# Reading a nanobody interface on a STAS domain

The target, a STAS domain-containing protein from a Poribacteria bacterium: MRGIPIEEGKVRANSQISIRHEGDIAIFDITGYLTDASESTLTEAYAEDAVQGAGKLLLNFERRSFITSSGFGEIIKLLWRIRDRGQVLRVAHPSNQVRNIFNTIGLSQSIGVFASEAAALEDF

The starting binder, a nanobody of 116 residues: QLQLVESGGGLVQAGGSMRLSCAASGSIAGQFMGWHRQAPGKQRELVAAIILDITFYDDSVKGRFTISRDNTKNTVYLQMNSLKVEDTAVYYCARIDIARMRVDYWGQGTQVTVSS

Co-folded model of the target and the binder:
């Protein structure tokens, strides 16, 4: 019996974070799985000078985006960093999963959560 | 006023393991708890944190360190495996005010020294 190369047949989750800028707002468009082990992480996206210089950040969860426990960890680490810099974070398009966890762990007290990008940008 | 007391630090060889404990004077159930460390000449940095079942790790310790808690003992743990010389630091237990994203209670710290 020759070995099968894949133990469980698992496929590593992919995520993509694209960065847009609208004035003083850095917008992170998120598709796929937001984790701490993907090719594209919030930590890496935050490393850009233009992001660190923005006063406002928006996490925009696009269709077909998902978040794992480690992805929530990435959001917590982001909040830790932006508090030191006086930046403000909002979230748009959270899934029911994301919204429920934000409420359960108290993150809703730290960030603004909105149903759409347009709502999140209004008066931002 | 919450008091946090760390224990379990000491000298260990590189590649070794060590477990830190943080005893709290009151309930930690539902609280945002974490471990920070401060190496000589550096700023204190978040190493790992836990709230409910959600855990977070600095990239430098991920896969090697595990944070956990026992709410019945009001104790938070940090299991440190595959220790490196770079992990040498004073380790502090902390409670984090999640609404402010600031530490509101610090422990006294425990020294971890990793020798090569």
């Amino acid at each position: 019996m020759r070995g099968i190369p894949i133990e469980e047949g698992k496929v590593r989750a992919n995520s993509q974070i694209s960065i847009r800028h609208e004035g003083d707002i850095a917008i992170f468009d998120i598709t796929g799985y937001l984790t701490d082990a993907s090719e594209s992480t919030l930590t890496e996206a935050y490393a850009e000078d233009a992001v660190q210089g923005a006063g406002k950040l928006l996490l925009n969860f696009e269709r077909r985006s998902f978040i794992t426990s480690s992805g929530f960890g990435e959001i917590i680490k982001l909040l830790w960093r932006i508090r030191d810099r006086g930046q403000v974070l909002r979230v748009a398009h959270p899934s029911n999963q994301v919204r429920n966890i934000f409420n359960t762990i108290g993150l809703s007290q730290s960030i603004g959560v909105f149903a759409s990008e347009a709502a999140a940008l209004e008066d931002f | 006023q919450l008091q946090l007391v760390e224990s379990g630090g000491g000298l260990v060889q590189a590649g070794g393991s060590m477990r830190l404990s943080c005893a709290a004077s009151g309930s930690i159930a539902g609280q945002f708890m974490g471990w920070h460390r401060q190496a000589p000449g550096k700023q204190r940095e978040l190493v790992a944190a836990i709230i409910l079942d959600i855990t977070f790790y600095d990239d430098s310790v991920k896969g090697r360190f595990t944070i956990s808690r026992d709410n019945t003992k009001n104790t938070v743990y940090l299991q440190m495996n595959s220790l490196k010389v770079e992990d040498t630091a004073v380790y502090y237990c902390a409670r984090i005010d999640i609404a402010r994203m600031r530490v509101d209670y610090w422990g006294q710290g425990t020294q971890v020294t990793v020798s090569s």

The site is mostly helical. Target residues F72, I76, L79, W80 and I105 offer a hydrophobic surface, accompanied by charged K77 and R83 and by loop residues such as D36, L107 and S110. The nanobody meets it mainly with two of its binding loops, CDR2 and CDR3, helped by CDR1 and the framework.

Every structure and outcome here is a computed prediction, not a laboratory measurement. Numbering runs sequentially along each chain and follows no antibody scheme. Each candidate makes one or more swaps in the reference, the best binder so far, and is compared with it.

## CDR2 against the helices

Problem: Suppose the reference acquires I51V. Which way would binding move?

Solution: Probably nowhere; the prediction stays flat. In CDR2, I51 rests against target I105, and valine keeps that contact with one carbon fewer, so the extra carbon seems dispensable. Framework L46 also picks up target W80, but the reference stays as it is.

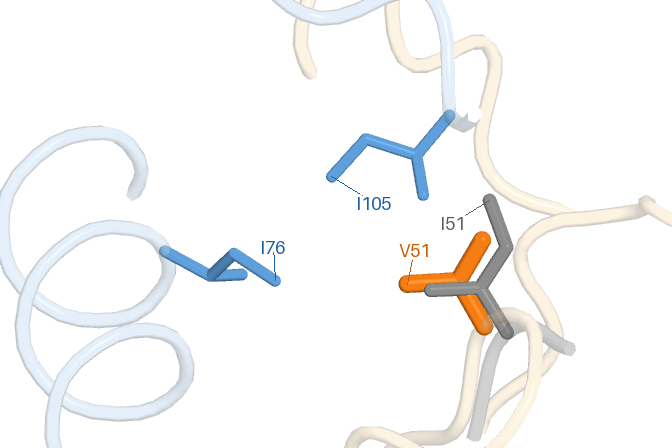
I51V beside target I76 and I105, with the old side chain gray, the new one orange and target residues blue. Here and below, any dashes link polar atoms that lie close in one sampled model; the text follows the consensus of the predictions, so the two can differ.

Problem: Does F56Y weaken or strengthen the binder's grip?

Solution: Neither; the modelled grip is essentially unchanged. F56 lies against target G73 and I76, whereas tyrosine, with its added hydroxyl, leans on target K77. Binder L46 again meets target W80. The exchange appears to be an even one, and the reference keeps phenylalanine.

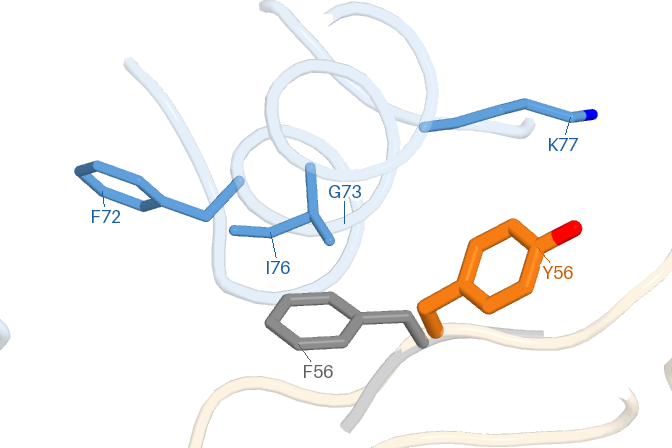
F56Y with target F72, G73, I76 and K77.

## CDR3 around target W80

Problem: Can M101P be regarded as beneficial for engaging the target?

Solution: No, it is predicted to be severely detrimental and is dropped. M101 spreads its flexible side chain over target L79, W80 and R83. The proline candidate cannot be placed reliably, so its contacts are unknown. Proline lacks methionine's reach and restricts the backbone, and either could account for the loss.

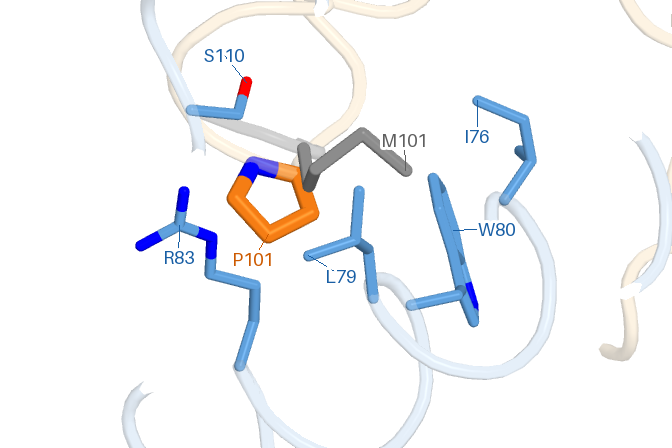
M101P laid onto the earlier design's pose, with target L79, W80 and R83.

Problem: Is I96V likely to harm binding?

Solution: No, it is expected to be neutral. Isoleucine and valine both sit against target W80, which suggests that a compact, branched hydrocarbon is enough beside this ring. With no clear gain, I96 stays.

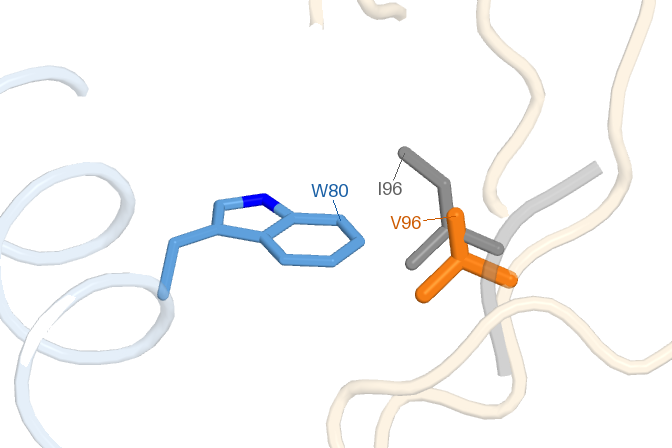
I96V next to target W80.

## CDR2 and CDR3 together

Problem: Is the F56Y/I98F candidate going to bind worse?

Solution: Yes, worse in the prediction, and it is set aside. In the reference, F56 covers target G73 and I76, while I98 nestles against target I105 and L107 and makes a backbone hydrogen bond to target S110. No dependable arrangement emerges for the candidate. Because F56Y alone is neutral, suspicion falls on the bulkier ring at 98, though the combination could be responsible.

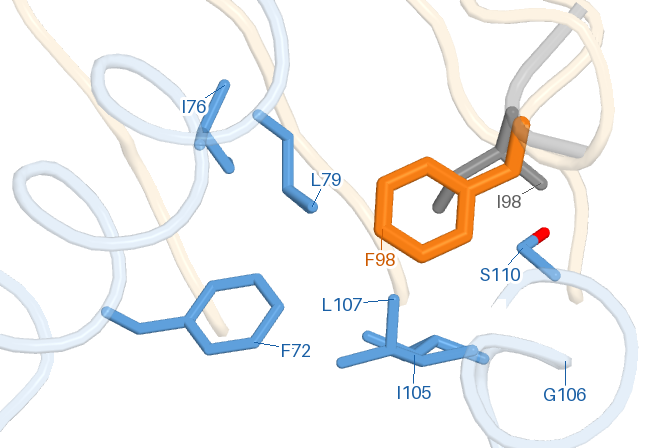
I98F among target residues including I105, G106, L107 and S110.

Problem: F56W/V103M: keep or toss?

Solution: Toss; predicted binding worsens sharply. Both side chains grow, one where F56 meets target G73 and I76, the other where V103 grazes target W80. Crowding is plausible, but the candidate's placement is too uncertain to show it, and neither swap can be blamed alone.

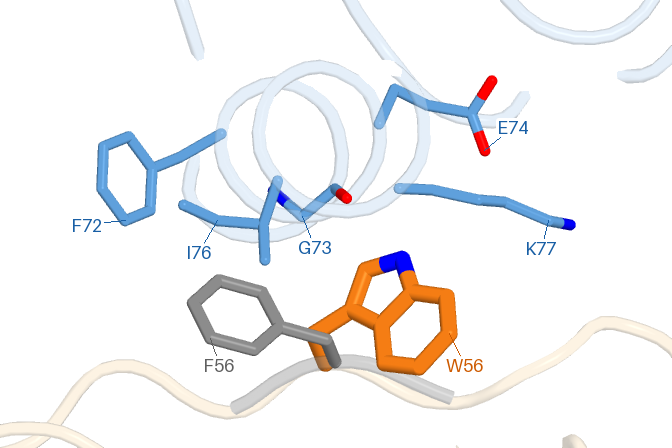
F56W with target F72, G73, E74, I76 and K77.

## Near target K77 and R83

Problem: If the reference takes on Y57S, in which direction does binding go?

Solution: Upward by a large margin, says the prediction, and this candidate becomes the reference. In CDR2, tyrosine and serine alike only brush target K77, so the local contacts do not explain the gain. Elsewhere, binder L46 meets target W80, as it does in some neutral candidates, and binder R102 approaches the similarly charged target R83. Removing a bulky ring may let the binder settle differently.

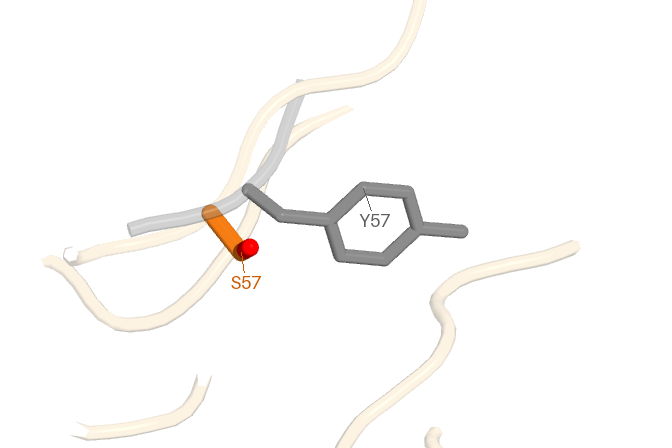
Y57S, with no target residue near enough to be drawn.

Problem: Would R102F loosen or tighten the hold on the target?

Solution: It greatly loosens the predicted hold, so R102 stays. Taking this CDR3 arginine away from target R83 separates two positive charges, yet phenylalanine only skims target W80 and R83. The backbone hydrogen bond from binder D53 to target S69 also disappears. With acidic target D84 nearby, this edge may suit arginine better than the neighbouring positive charge suggests.

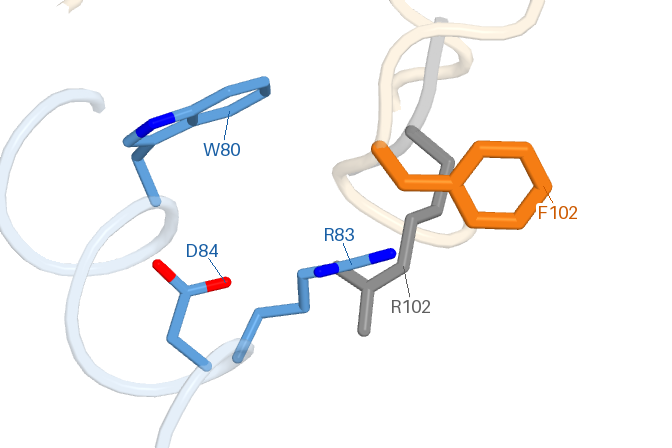
R102F with target W80, R83 and D84.

## CDR2 at target F72 and I105

Problem: Does I54S count as a benefit to binding?

Solution: No, it is computed to be highly detrimental and is discarded. Serine still touches target F72, as isoleucine does, but a small polar group offers an aromatic ring little hydrophobic surface. Backbone hydrogen bonds vanish too, from binder D53 to target S69 and from binder I98 and A99 to target S110. I54 may therefore help seat both loops.

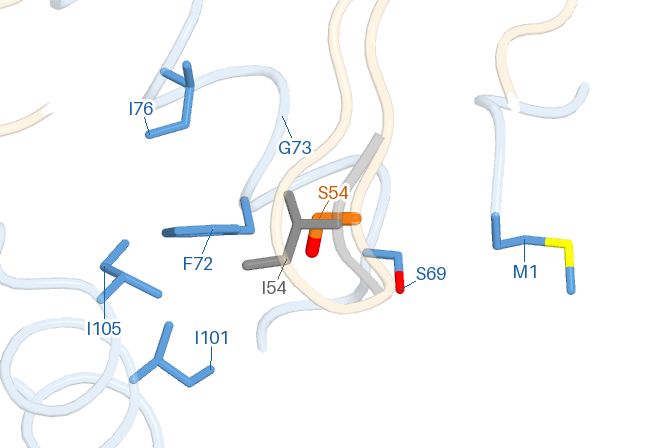
I54S amid target residues including S69, F72, I101 and I105.

Problem: Should we expect I51Y to hurt binding?

Solution: Yes, the predicted harm is large, and I51 is retained. Tyrosine preserves the contact with target I105, but other binder residues lose theirs: L52 with target I105, H36 with target W80, and D53 its backbone bond to target S69. Since the smaller valine is tolerated, the ring probably takes up room its neighbours need.

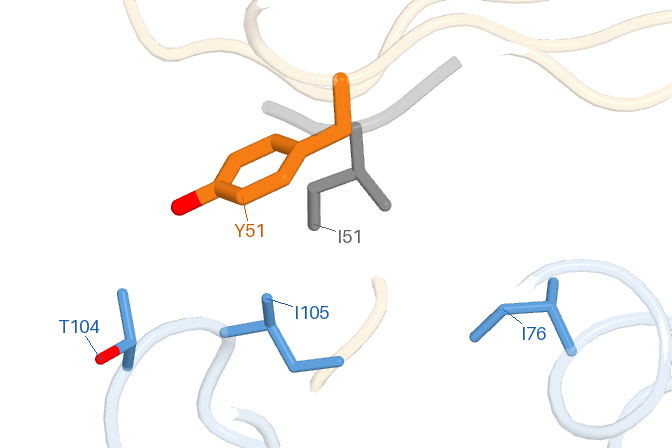
I51Y with target I76, T104 and I105.

## CDR1 and CDR2 near target I76 and K77

Problem: Will the A29I/S57G candidate bind the target worse?

Solution: No, it is predicted to bind better, and both swaps enter the reference. Position 29 in CDR1 has no consistent target contact before or after. At 57, serine's glancing touch on target K77 gives way to a backbone hydrogen bond with it. Glycine's conformational freedom may permit that bond, but the swaps arrive together and the credit cannot be divided.

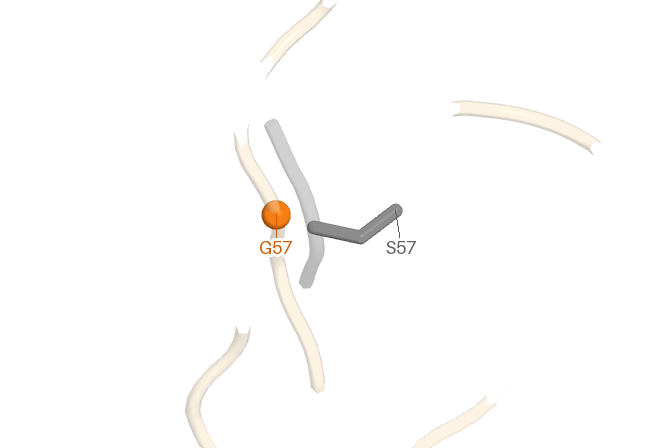
S57G, with no target residue within drawing range.

Problem: As far as binding goes, do we keep F32L or toss it?

Solution: Keep; modelled binding improves, and the reference now carries L32. In CDR1, phenylalanine presses on target I76, while leucine hardly reaches it. The thinner contact does not itself explain the gain. Perhaps a smaller hydrophobic side chain lets the surrounding loops fit more comfortably.

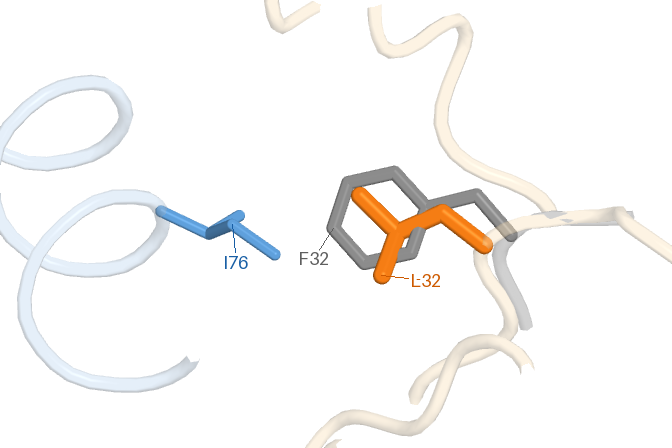
F32L beside target I76.

Problem: Imagine adding F56L to this reference. Where would binding head?

Solution: Most likely nowhere, as the computed result is about level. Phenylalanine now lies along target G73, I76 and K77, and leucine covers the same residues. An aromatic ring thus seems unnecessary on this stretch of helix, although the reference keeps F56.

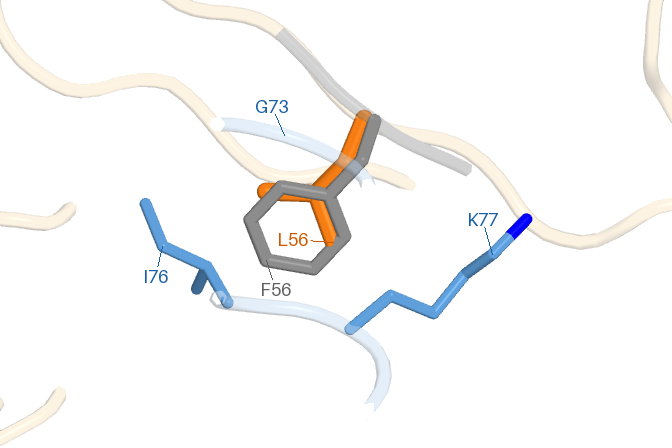
F56L against target G73, I76 and K77.

## CDR3 between target W80 and S110

Problem: Can we call A99S/V103R helpful for engaging the target?

Solution: No, the pair is predicted to be strongly detrimental and is left behind. A99 makes a backbone hydrogen bond to target S110, whereas serine merely grazes target G106 and S110. At 103, arginine lies against target W80, which valine scarcely reaches. Binder R100 and M101 gain backbone bonds to target R83 and W80 respectively, but binder R102 loses the salt bridge it now has with target D84. CDR3 appears to rearrange unfavourably, through either swap or both.

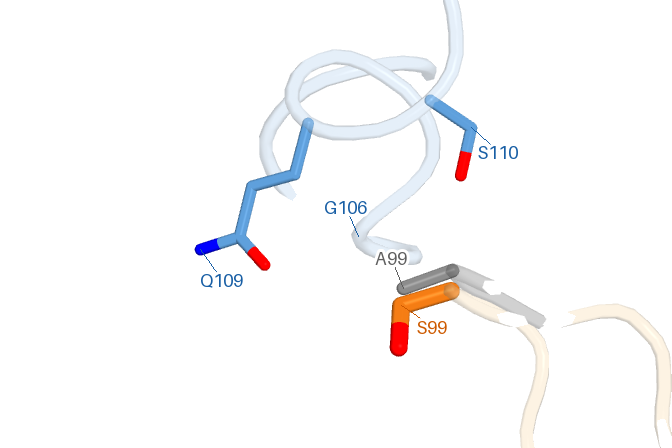
A99S with target G106, Q109 and S110.

Problem: Is I96W liable to damage binding?

Solution: Yes, the expected damage is severe, so I96 remains. Tryptophan contacts target W80, as isoleucine does, but the salt bridge from binder R102 to target D84 is lost. One gained between framework K62 and target D36 evidently does not compensate. Given that valine is tolerated, the large ring may be displacing CDR3.

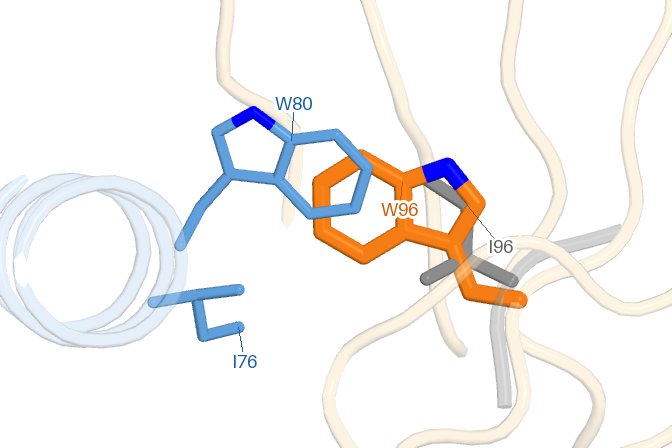
I96W with target I76 and W80.

## The hydrophobic patch and its polar rim

Problem: Does the I54M/R102K candidate stand to bind worse?

Solution: Yes, far worse by prediction, and neither swap is adopted. Methionine keeps target F72 but trades target I105 for I101. Lysine rests on target R83 without arginine's hydrogen bond to that residue's backbone or its salt bridge to target D84. Binder D53 lets go of target S69, and binder F56 and G57 of target K77, although binder K62 gains a salt bridge to target D36. Preserving hydrophobicity and charge is apparently not enough, but the separate cost of each swap is unknown.

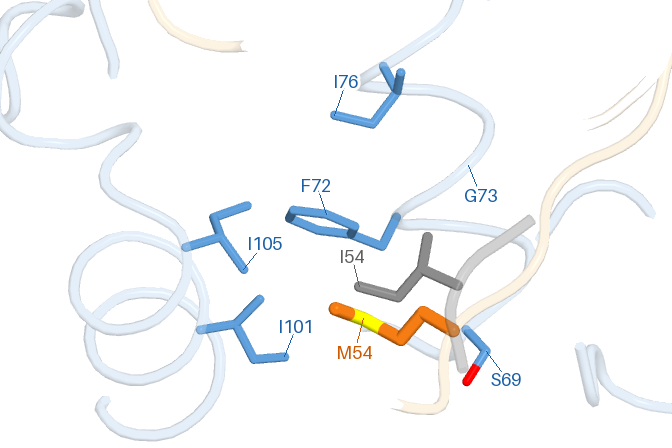
I54M among target residues including F72, I101 and I105.

Problem: I51W: is it one to keep or one to toss?

Solution: Toss; computed binding falls steeply. Tryptophan holds on to target I105, but binder L52 and I54 both lose it, and binder D53 loses its backbone bond to target S69. Binder M101 gains a backbone bond to target R83 without rescuing the result. As with tyrosine, a big ring at 51 seems to keep its own contact at its neighbours' expense.

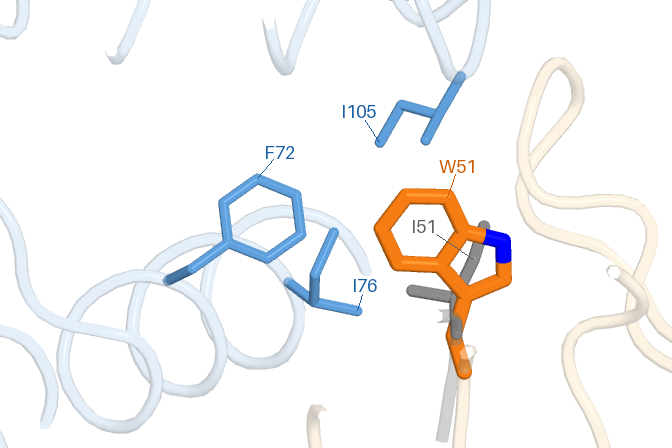
I51W with target F72, I76 and I105.

## The whole interface

The best design carries A29I/F32L/Y57G, with position 57 reached by way of serine. It is predicted to bind far better than the start, and its interface is modelled with confidence.

Its sequence: QLQLVESGGGLVQAGGSMRLSCAASGSIIGQLMGWHRQAPGKQRELVAAIILDITFGDDSVKGRFTISRDNTKNTVYLQMNSLKVEDTAVYYCARIDIARMRVDYWGQGTQVTVSS

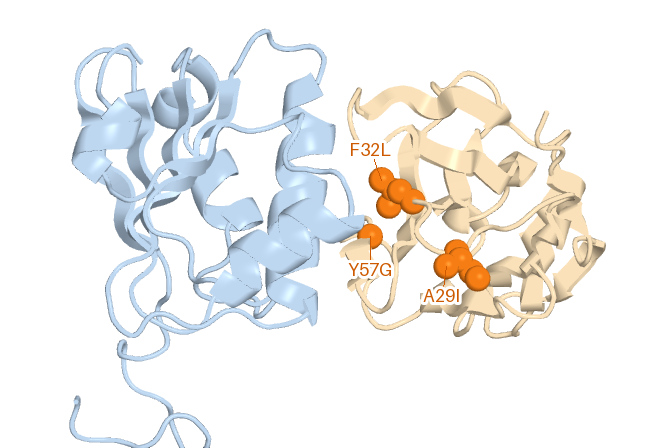
The final complex, with the target pale blue, the binder pale orange and the side chains that differ from the start as orange spheres.

What does this target want from a binder? The predictions favor hydrophobic side chains of moderate size over its helices. Binder I51, L52 and I54 gather around target I105, with I54 also covering target F72. Binder L46, I96 and the long, flexible M101 meet target W80, and binder I98 lies along target I105, G106 and L107. Valine serves about as well at 51 or 96, as does leucine or tyrosine at 56.

Around that core, they favor preserving the backbone hydrogen bonds from binder D53 to target S69, G57 to target K77, and I98 and A99 to target S110. Arginine is preferred at 102, where it pairs with target D84, while binder D59 pairs with target K77. Smaller side chains fare better at two positions: leucine at 32, and serine or glycine at 57, the glycine being tested only alongside A29I.

The predictions argue against large rings at 51 and 96, serine at 54, proline at 101 and phenylalanine at 102. They also disfavor F56Y/I98F, F56W/V103M, A99S/V103R and I54M/R102K, each judged as a pair. Above all, they favor side chains that leave their neighbours' contacts intact, since a swap can keep its own partner while the interface around it loosens.